Client: A tryptophan, the bulkiest of side chains, sits in a helical patch on my target, the catalytic domain of glutamine synthetase from Amanita muscaria. What would suit that surface?

The target sequence: HRHHTAKVMELAKDEIPWFGIEQEYTLFDADGSPYGWPKGGFPGPQGPYYCGAGTGKVFARDLIEAHYRACLYAGVNISGINAEVMPSQWEFQVGPCEGISMGDHLWMARYLLIRVAEQWGVKVSFHPKPLQGDWNGAGAHTNYSTLAMREPGGMKYIEAAIEKLAKRHDEHIAVYGEDNEMRLTGRHETGHIGTFSSGVANRGASIRVPRHVANKGYGYLEDRRPASNIDPYRVTGIIIETTILDK

My starting minibinder: SELRLIYSFSFPEGNYSPDLYEKKERKDGRDYDILVIRKKRGGKTYENIISFYKEDGKMKFEFKEYER

A model of the two together, with the target as the first chain:
């Protein structure tokens, strides 16, 4: 799909499309159990082992640091990492990346994560619902903007893009990840897979406009529908086709 | 073991193409798994080397950068 998406991005290059992907993933040990976290986990930016030097949590932190540094050394535009509330679930953010480079950077980041995790004997899952039951799923929230959206007065272009995305919801869902219906249930900060919605700071919507973007009147939108197992070339490509190429 | 190319990337920004290699070494009685990121900048080739090993049952790693 890279070849097709490269053509799509060339047609849209004058719009200077930028993307950012918030890649969620889950770590498992060899027996299929979630890796390294007690039940309940620590909330926020400090997990149960984050502040305790020399505690039993060194594996997870060392793995995540090794991945982050490997990405920096490889030239991946990795902009952040954080632990999620669900045990053994993590997130890294890649971007902003222009056009075709979004998929290139994300694939490199994913590949490095898998190879680094192998050194700990840890499996990486990009499945949208890695643990059954009342647990959060895993997405790949996709931030998107054009030059016009990023400039003052850009909100009207953001709103126009949201309208276009709404008209093609089913087409987008079809490429937004296998098994994504297990994640997009309307619960756990998700919208339902069958329904398109948007809102300011609304984590349950299909499209979220961040509060600071709404306040200043320009910036970007966040498509919350893509699952953690997406092909970033297909996702970024269809966003451009819908919003710029008027498919 | 020998250095094996795993993957080559092409980042359009700055005509940048990092290559990833792997190898295994045994040195001073210790087994190492090594990931090498090889890249060109300014006509020079750089290697970023991540070495993984076990110490007292715990995974350890170190980073080194070399100009080639």
């Amino acid at each position: 799909h890279r070849h097709h998406t490269a053509k799509v991005m060339e047609l849209a290059k004058d719009e200077i499309p930028w993307f950012g992907i918030e890649q969620e993933y889950t770590l498992f040990d060899a027996d299929g159990s979630p890796y390294g976290w007690p039940k309940g986990g620590f909330p926020g930016p400090q997990g149960p082992y984050y502040c305790g030097a020399g505690t039993g949590k060194v594996f997870a932190r060392d793995l995540i640091e090794a991945h982050y540094r490997a990405c920096l050394y490889a030239g991946v535009n990795i902009s952040g990492i954080n632990a999620e509330v669900m045990p053994s679930q993590w997130e890294f953010q890649v971007g902003p990346c222009e056009g075709i480079s979004m998929g290139d950077h994300l694939w490199m980041a994913r590949y490095l994560l898998i190879r680094v995790a192998e050194q700990w004997g840890v499996k990486v899952s990009f499945h949208p619902k890695p643990l059954q039951g009342d647990w959060n799923g895993a997405g790949a929230h996709t931030n998107y903007s054009t030059l016009a959206m990023r400039e003052p007065g850009g909100m009207k272009y953001i709103e126009a893009a949201i309208e276009k995305l709404a008209k093609r919801h089913d087409e987008h869902i079809a490429v937004y990840g296998e098994d994504n219906e297990m994640r997009l249930t309307g619960r756990h900060e998700t919208g339902h897979i069958g329904t398109f919605s948007s809102g300011v700071a609304n984590r349950g919507a299909s499209i979220r406009v961040p509060r600071h973007v709404a306040n200043k009147g320009y910036g970007y939108l966040e498509d919350r529908r893509p699952a953690s197992n997406i092909d970033p070339y297909r996702v970024t490509g269809i966003i451009i086709e819908t919003t710029i190429l008027d498919k | 073991s020998e250095l094996r190319l795993i993957y080559s990337f092409s980042f359009p920004e700055g005509n940048y193409s990092p290559d990833l290699y792997e190898k295994k070494e045994r040195k001073d009685g210790r087994d190492y798994d090594i990931l090498v990121i090889r890249k060109k900048r300014g006509g020079k080739t750089y290697e970023n080397i991540i070495s993984f090993y076990k110490e007292d049952g715990k995974m350890k790693f170190e980073f080194k950068e070399y100009e080639r």

Consultant: That is target W120. Every structure and outcome I describe is a prediction from a structural model, plausible but unverified by experiment.

Client: The first round is F11L, in the binder's first strand. The starting design has no reliable pose, so F11 has no clear partners. What's the predicted effect on binding?

Consultant: Neutral. The variant fares just as poorly and still finds no settled position, so the start remains the working design.

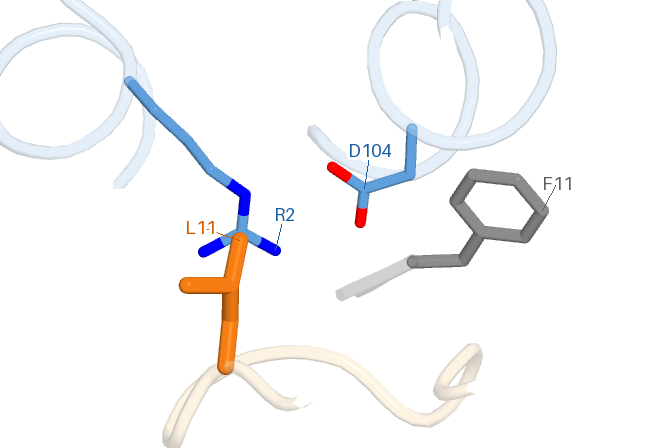
F11L with the old binder laid onto the new pose, showing the old side chain in gray, the new in orange, and target R2 and D104 in blue. The close-ups each come from a single predicted structure, whose polar contacts are dashed; the text follows the consensus of the predictions, so the two can differ.

Client: Y7E and F9V replace two first-strand aromatics, also without clear partners. Would they help or hurt?

Consultant: Neither, really. The prediction is equally poor, with no dependable contacts to interpret, and both are dropped.

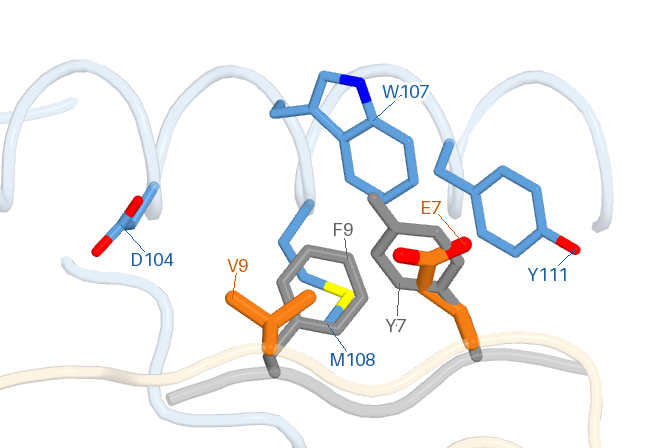
Y7E and F9V with target D104, W107, M108 and Y111.

Client: F61Y adds a hydroxyl to a fifth-strand ring with no assignable contacts. Would it hurt the binder's grip?

Consultant: No, it is predicted to improve it. The binder now takes a definite pose, with Y61 against target D62, A66 and W120. Tyrosine may suit this partly polar spot by offering both a ring and a hydrogen-bonding tip. Y61 is kept.

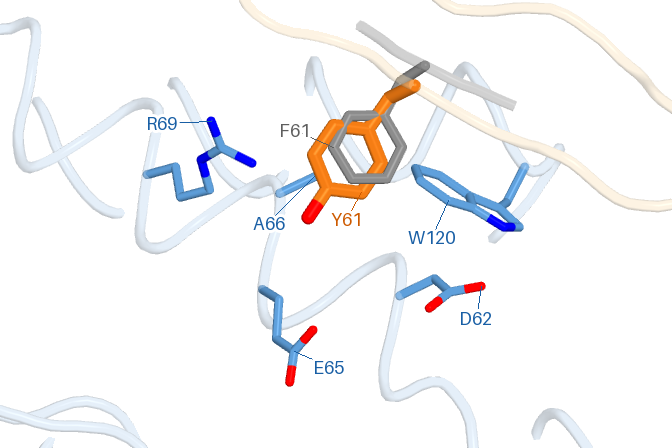
F61Y with target D62, E65, A66, R69 and W120.

Client: Binder loop residue E13 rests against target H105 and hydrogen-bonds to it. Does E13F bind more tightly than the working design?

Consultant: No, about as tightly in the prediction, though the pose becomes uncertain, so I can't say what the ring touches. E13 stays.

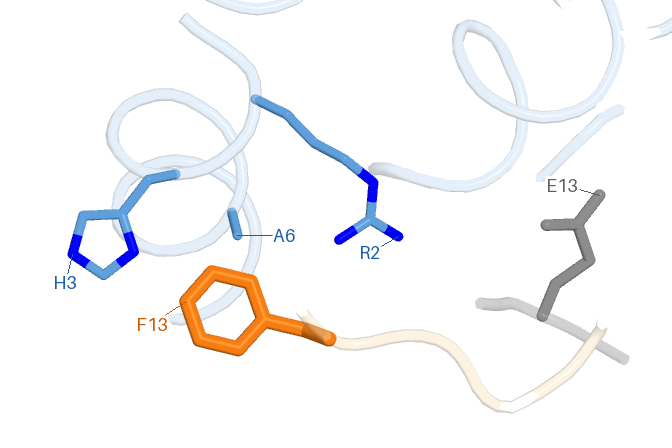
E13F with target R2, H3 and A6, the old binder laid onto the new pose.

Client: Next come G14E, P18V and M59Q together. G14, in the loop, has no stable contact, second-strand P18 grazes target A74, and fifth-strand M59 lies against target Q119 and W120. What's the expected effect?

Consultant: Positive, and large. E14 hydrogen-bonds to target S101 and H105, V18 meets target A74 and M108, and Q59 keeps methionine's partners. Binder E13 trades its H105 bond for a salt bridge with target R2, although it also nears the like-charged target D104. Polar anchoring of the loop may help, as may removing a proline from a strand, but I can't separate the contributions. All three carry forward.

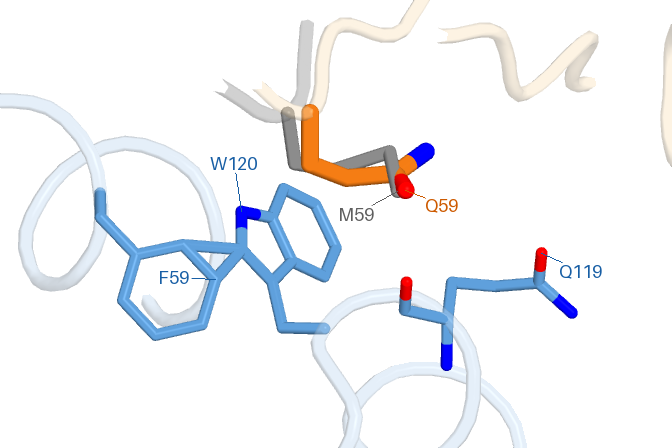
M59Q with target F59, Q119 and W120.

Client: Binder E13 now pairs with target R2 and touches target I100. Would E13M help or hurt?

Consultant: Hurt, by the prediction. Methionine lies against target E98 and I100 but cannot form the salt bridge, which seems to outweigh any repulsion from target D104. That would also explain why E13F cost nothing before the bridge existed. We keep E13.

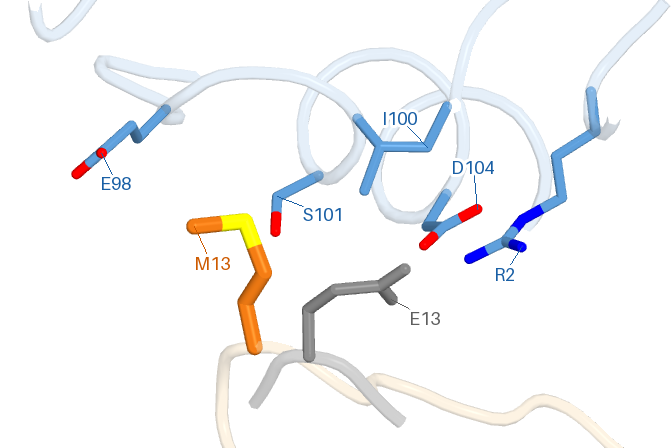
E13M with target R2, E98, I100, S101 and D104.

Client: First-strand Y7 leans on target Y111, and fourth-strand N48 on target Y73. Would Y7H with N48A hurt the grip?

Consultant: No, the modelled grip improves. Both smaller residues keep their tyrosine partners. Binder Y16 and K39 gain hydrogen bonds to the target backbone at A74 and Y73 respectively, and the backbone of binder E47 bonds to Y73. Less bulk may let the sheet settle better, though neither change earns the credit alone. Both join the working design.

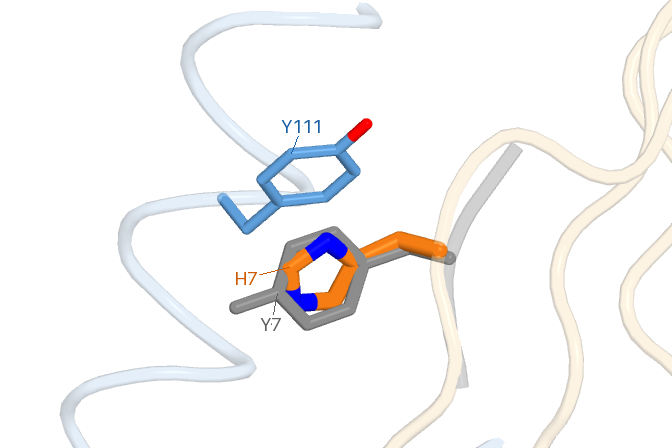
Y7H with target Y111.

Client: Binder H7 touches target Y111, and binder Q59 touches target Q119 and W120. Does the variant with H7D and Q59Y bind more tightly?

Consultant: No, it is predicted to bind far less tightly. Both keep their partners, and D7 even hydrogen-bonds to Y111, but binder E13 loses its salt bridge. A carboxylate may be costly against an aromatic surface, or Y59 may be too bulky; this round can't distinguish them. Neither is kept.

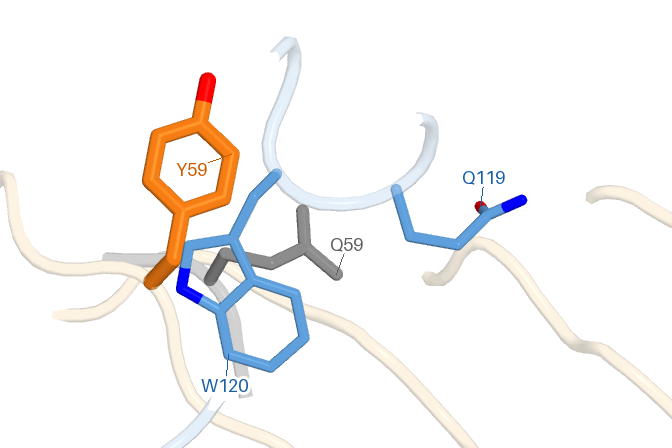
Q59Y with target Q119 and W120.

Client: I49T alters a fourth-strand residue that makes no lasting contact with the target. What's its effect?

Consultant: Positive, as computed. T49 makes no lasting contact either. Binder I50 takes over from F63 against target A70, while binder Y61 loses a hydrogen bond to target R69. These shifts don't clearly explain the gain, which may be indirect. T49 carries forward.

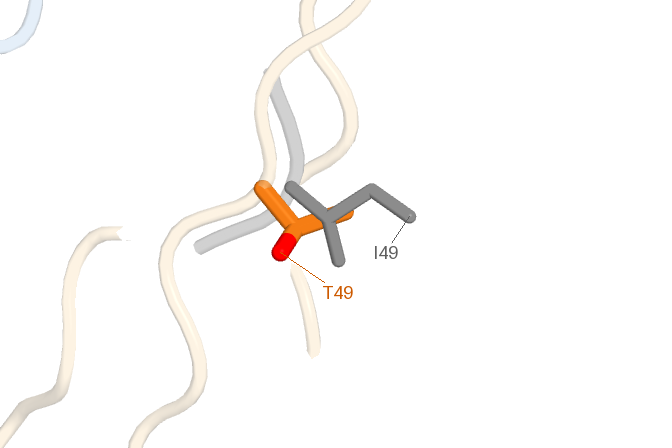
I49T, with no target residue near enough to draw.

Client: Binder loop residue P12 only brushes target R2. Would P12Q help or hurt?

Consultant: It is expected to hurt. Q12 hydrogen-bonds to R2, but binder E13 loses its salt bridge to that same arginine. Proline's rigidity may hold the loop in shape for that pairing, so P12 stays.

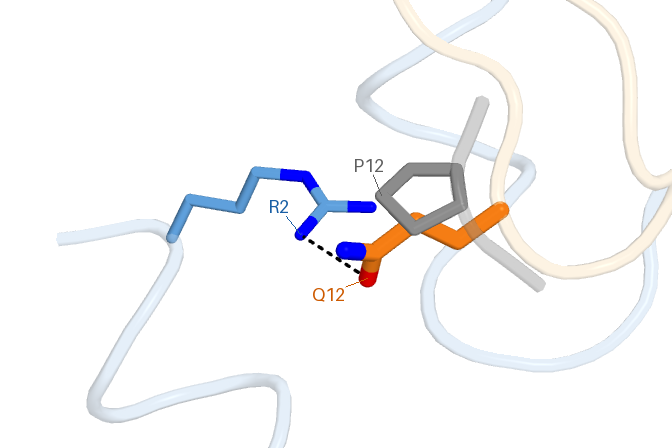
P12Q with target R2.

Client: Would Q59Y alone hurt the grip, replacing the glutamine against target Q119 and W120?

Consultant: No, predicted binding holds about steady. Tyrosine touches the same pair with no clear benefit, so Q59 stays. This points to H7D as the likelier cause of the earlier large loss, although the working design has since gained T49.

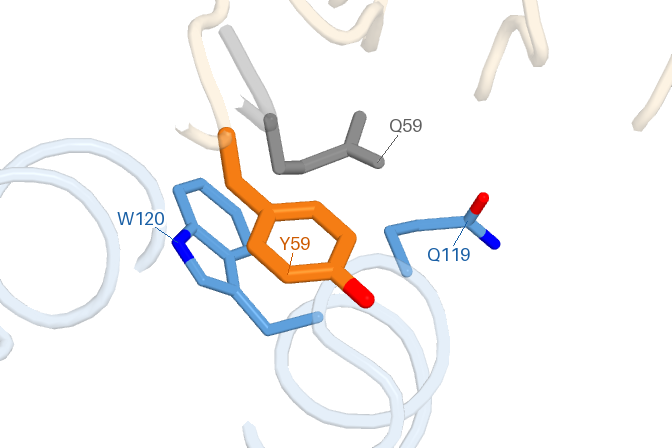
Q59Y with target Q119 and W120.

Client: A48L and F63W enlarge residues on the fourth and fifth strands. A48 touches target Y73, and F63 touches target R69 and Y73. Does this variant bind more tightly?

Consultant: No, less tightly in the model. L48 still meets Y73, but W63 leaves it and lies along target A66, R69 and A70. Binder K39, I50 and Y61 lose their packing against target Y73, A70 and D62 respectively. The combined bulk probably crowds the sheet, and both changes are dropped.

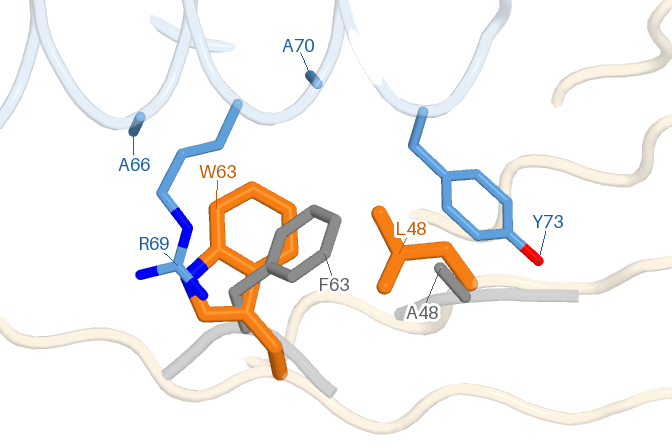
A48L and F63W with target A66, R69, A70 and Y73.

Client: Second-strand Y16 hydrogen-bonds to the backbone of target A74 and G75 and rests on G75. What's the predicted effect of Y16N?

Consultant: Negative. Asparagine keeps the A74 bond but loses G75. Binder E13 also loses its salt bridge, and E14 its bond to target S101. Tyrosine's reach and flat ring may brace the neighbouring loop. Y16 stays.

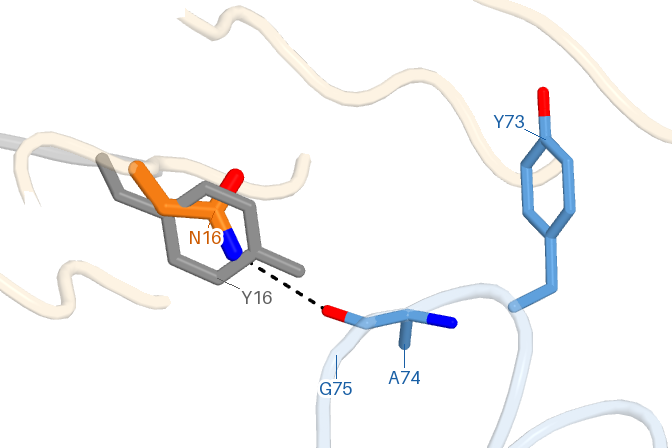
Y16N with target Y73, A74 and G75.

Client: Suppose P12D, E13F and Y16F come together. P12 skims target R2, E13 pairs with it, and Y16 bonds to the target backbone. Help or hurt?

Consultant: Hurt, with a large predicted loss. D12 hydrogen-bonds to target S101 and H105, which binder E14 gives up, and sits near the negative target D104. F13 touches target I100 without a salt bridge, and F16, lacking the hydroxyl, only grazes target A74 and G75. The loop's polar network seems disrupted, though no single change can be blamed. None is kept.

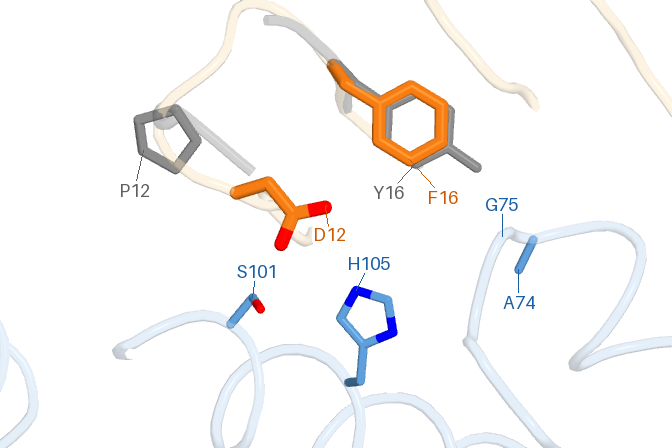
P12D and Y16F with target A74, G75, S101 and H105, the old binder laid onto the new pose.

Client: Would H7A, E13Y and A48N together hurt the grip? The old residues meet target Y111, R2 and Y73 respectively.

Consultant: Yes, they are predicted to weaken binding greatly. A7 and N48 keep their partners, while Y13 hydrogen-bonds to target E98 instead of pairing with R2. Binder K39 and E47 lose their hydrogen bonds to target Y73. Losing both anchors plausibly explains it, but the changes aren't isolated. The working design stands.

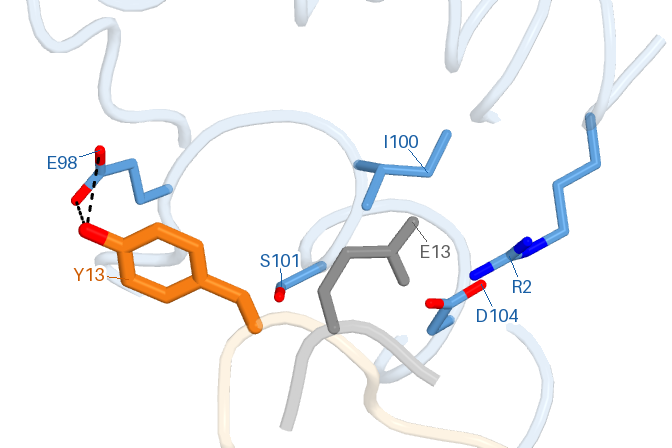
E13Y with target R2, E98, I100, S101 and D104.

Client: Which design comes out best overall?

Consultant: The one carrying Y7H, G14E, P18V, N48A, I49T, M59Q and F61Y. It is predicted to be far better than the start, with a confidently modelled interface.

Its sequence: SELRLIHSFSFPEENYSVDLYEKKERKDGRDYDILVIRKKRGGKTYEATISFYKEDGKQKYEFKEYER

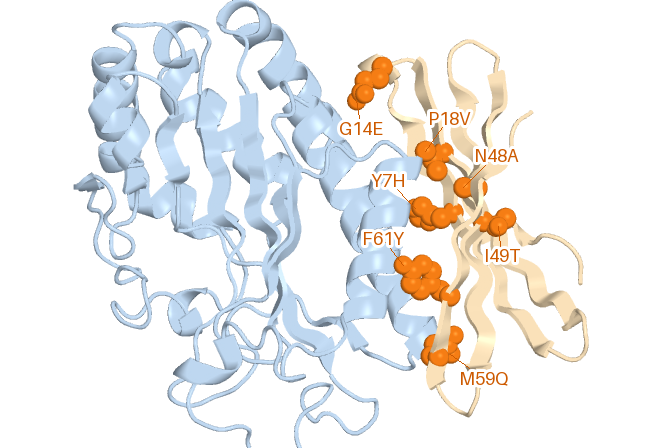
The whole final complex, with the target in pale blue, the binder in pale orange, and side chains that differ from the start as orange spheres.

Client: So what does this target want from a binder?

Consultant: The predictions favor a sheet laying aromatic and aliphatic side chains across the target's helices. Binder F9, F11, V18 and L20 cover the patch around target M108 and Y111, while binder F52 and a tyrosine at 61 meet target W120. Glutamine and tyrosine serve about equally at 59. Around target Y73, they favor a small binder A48 alongside I37, K39 and F63. Histidine works at 7, and threonine beats isoleucine at 49 without steady target contact.

They also favor polar anchors: binder E13 against target R2, with proline before it, binder E14 against target S101 and H105, and binder Y16 reaching the target backbone. Binder E22 pairs with target R115, though no change tests it. They argue against giving up the E13 salt bridge, shortening Y16, enlarging 48 and 63 together, and probably aspartate at 7. Here, a new hydrogen bond does not appear to repay the loss of an existing anchor.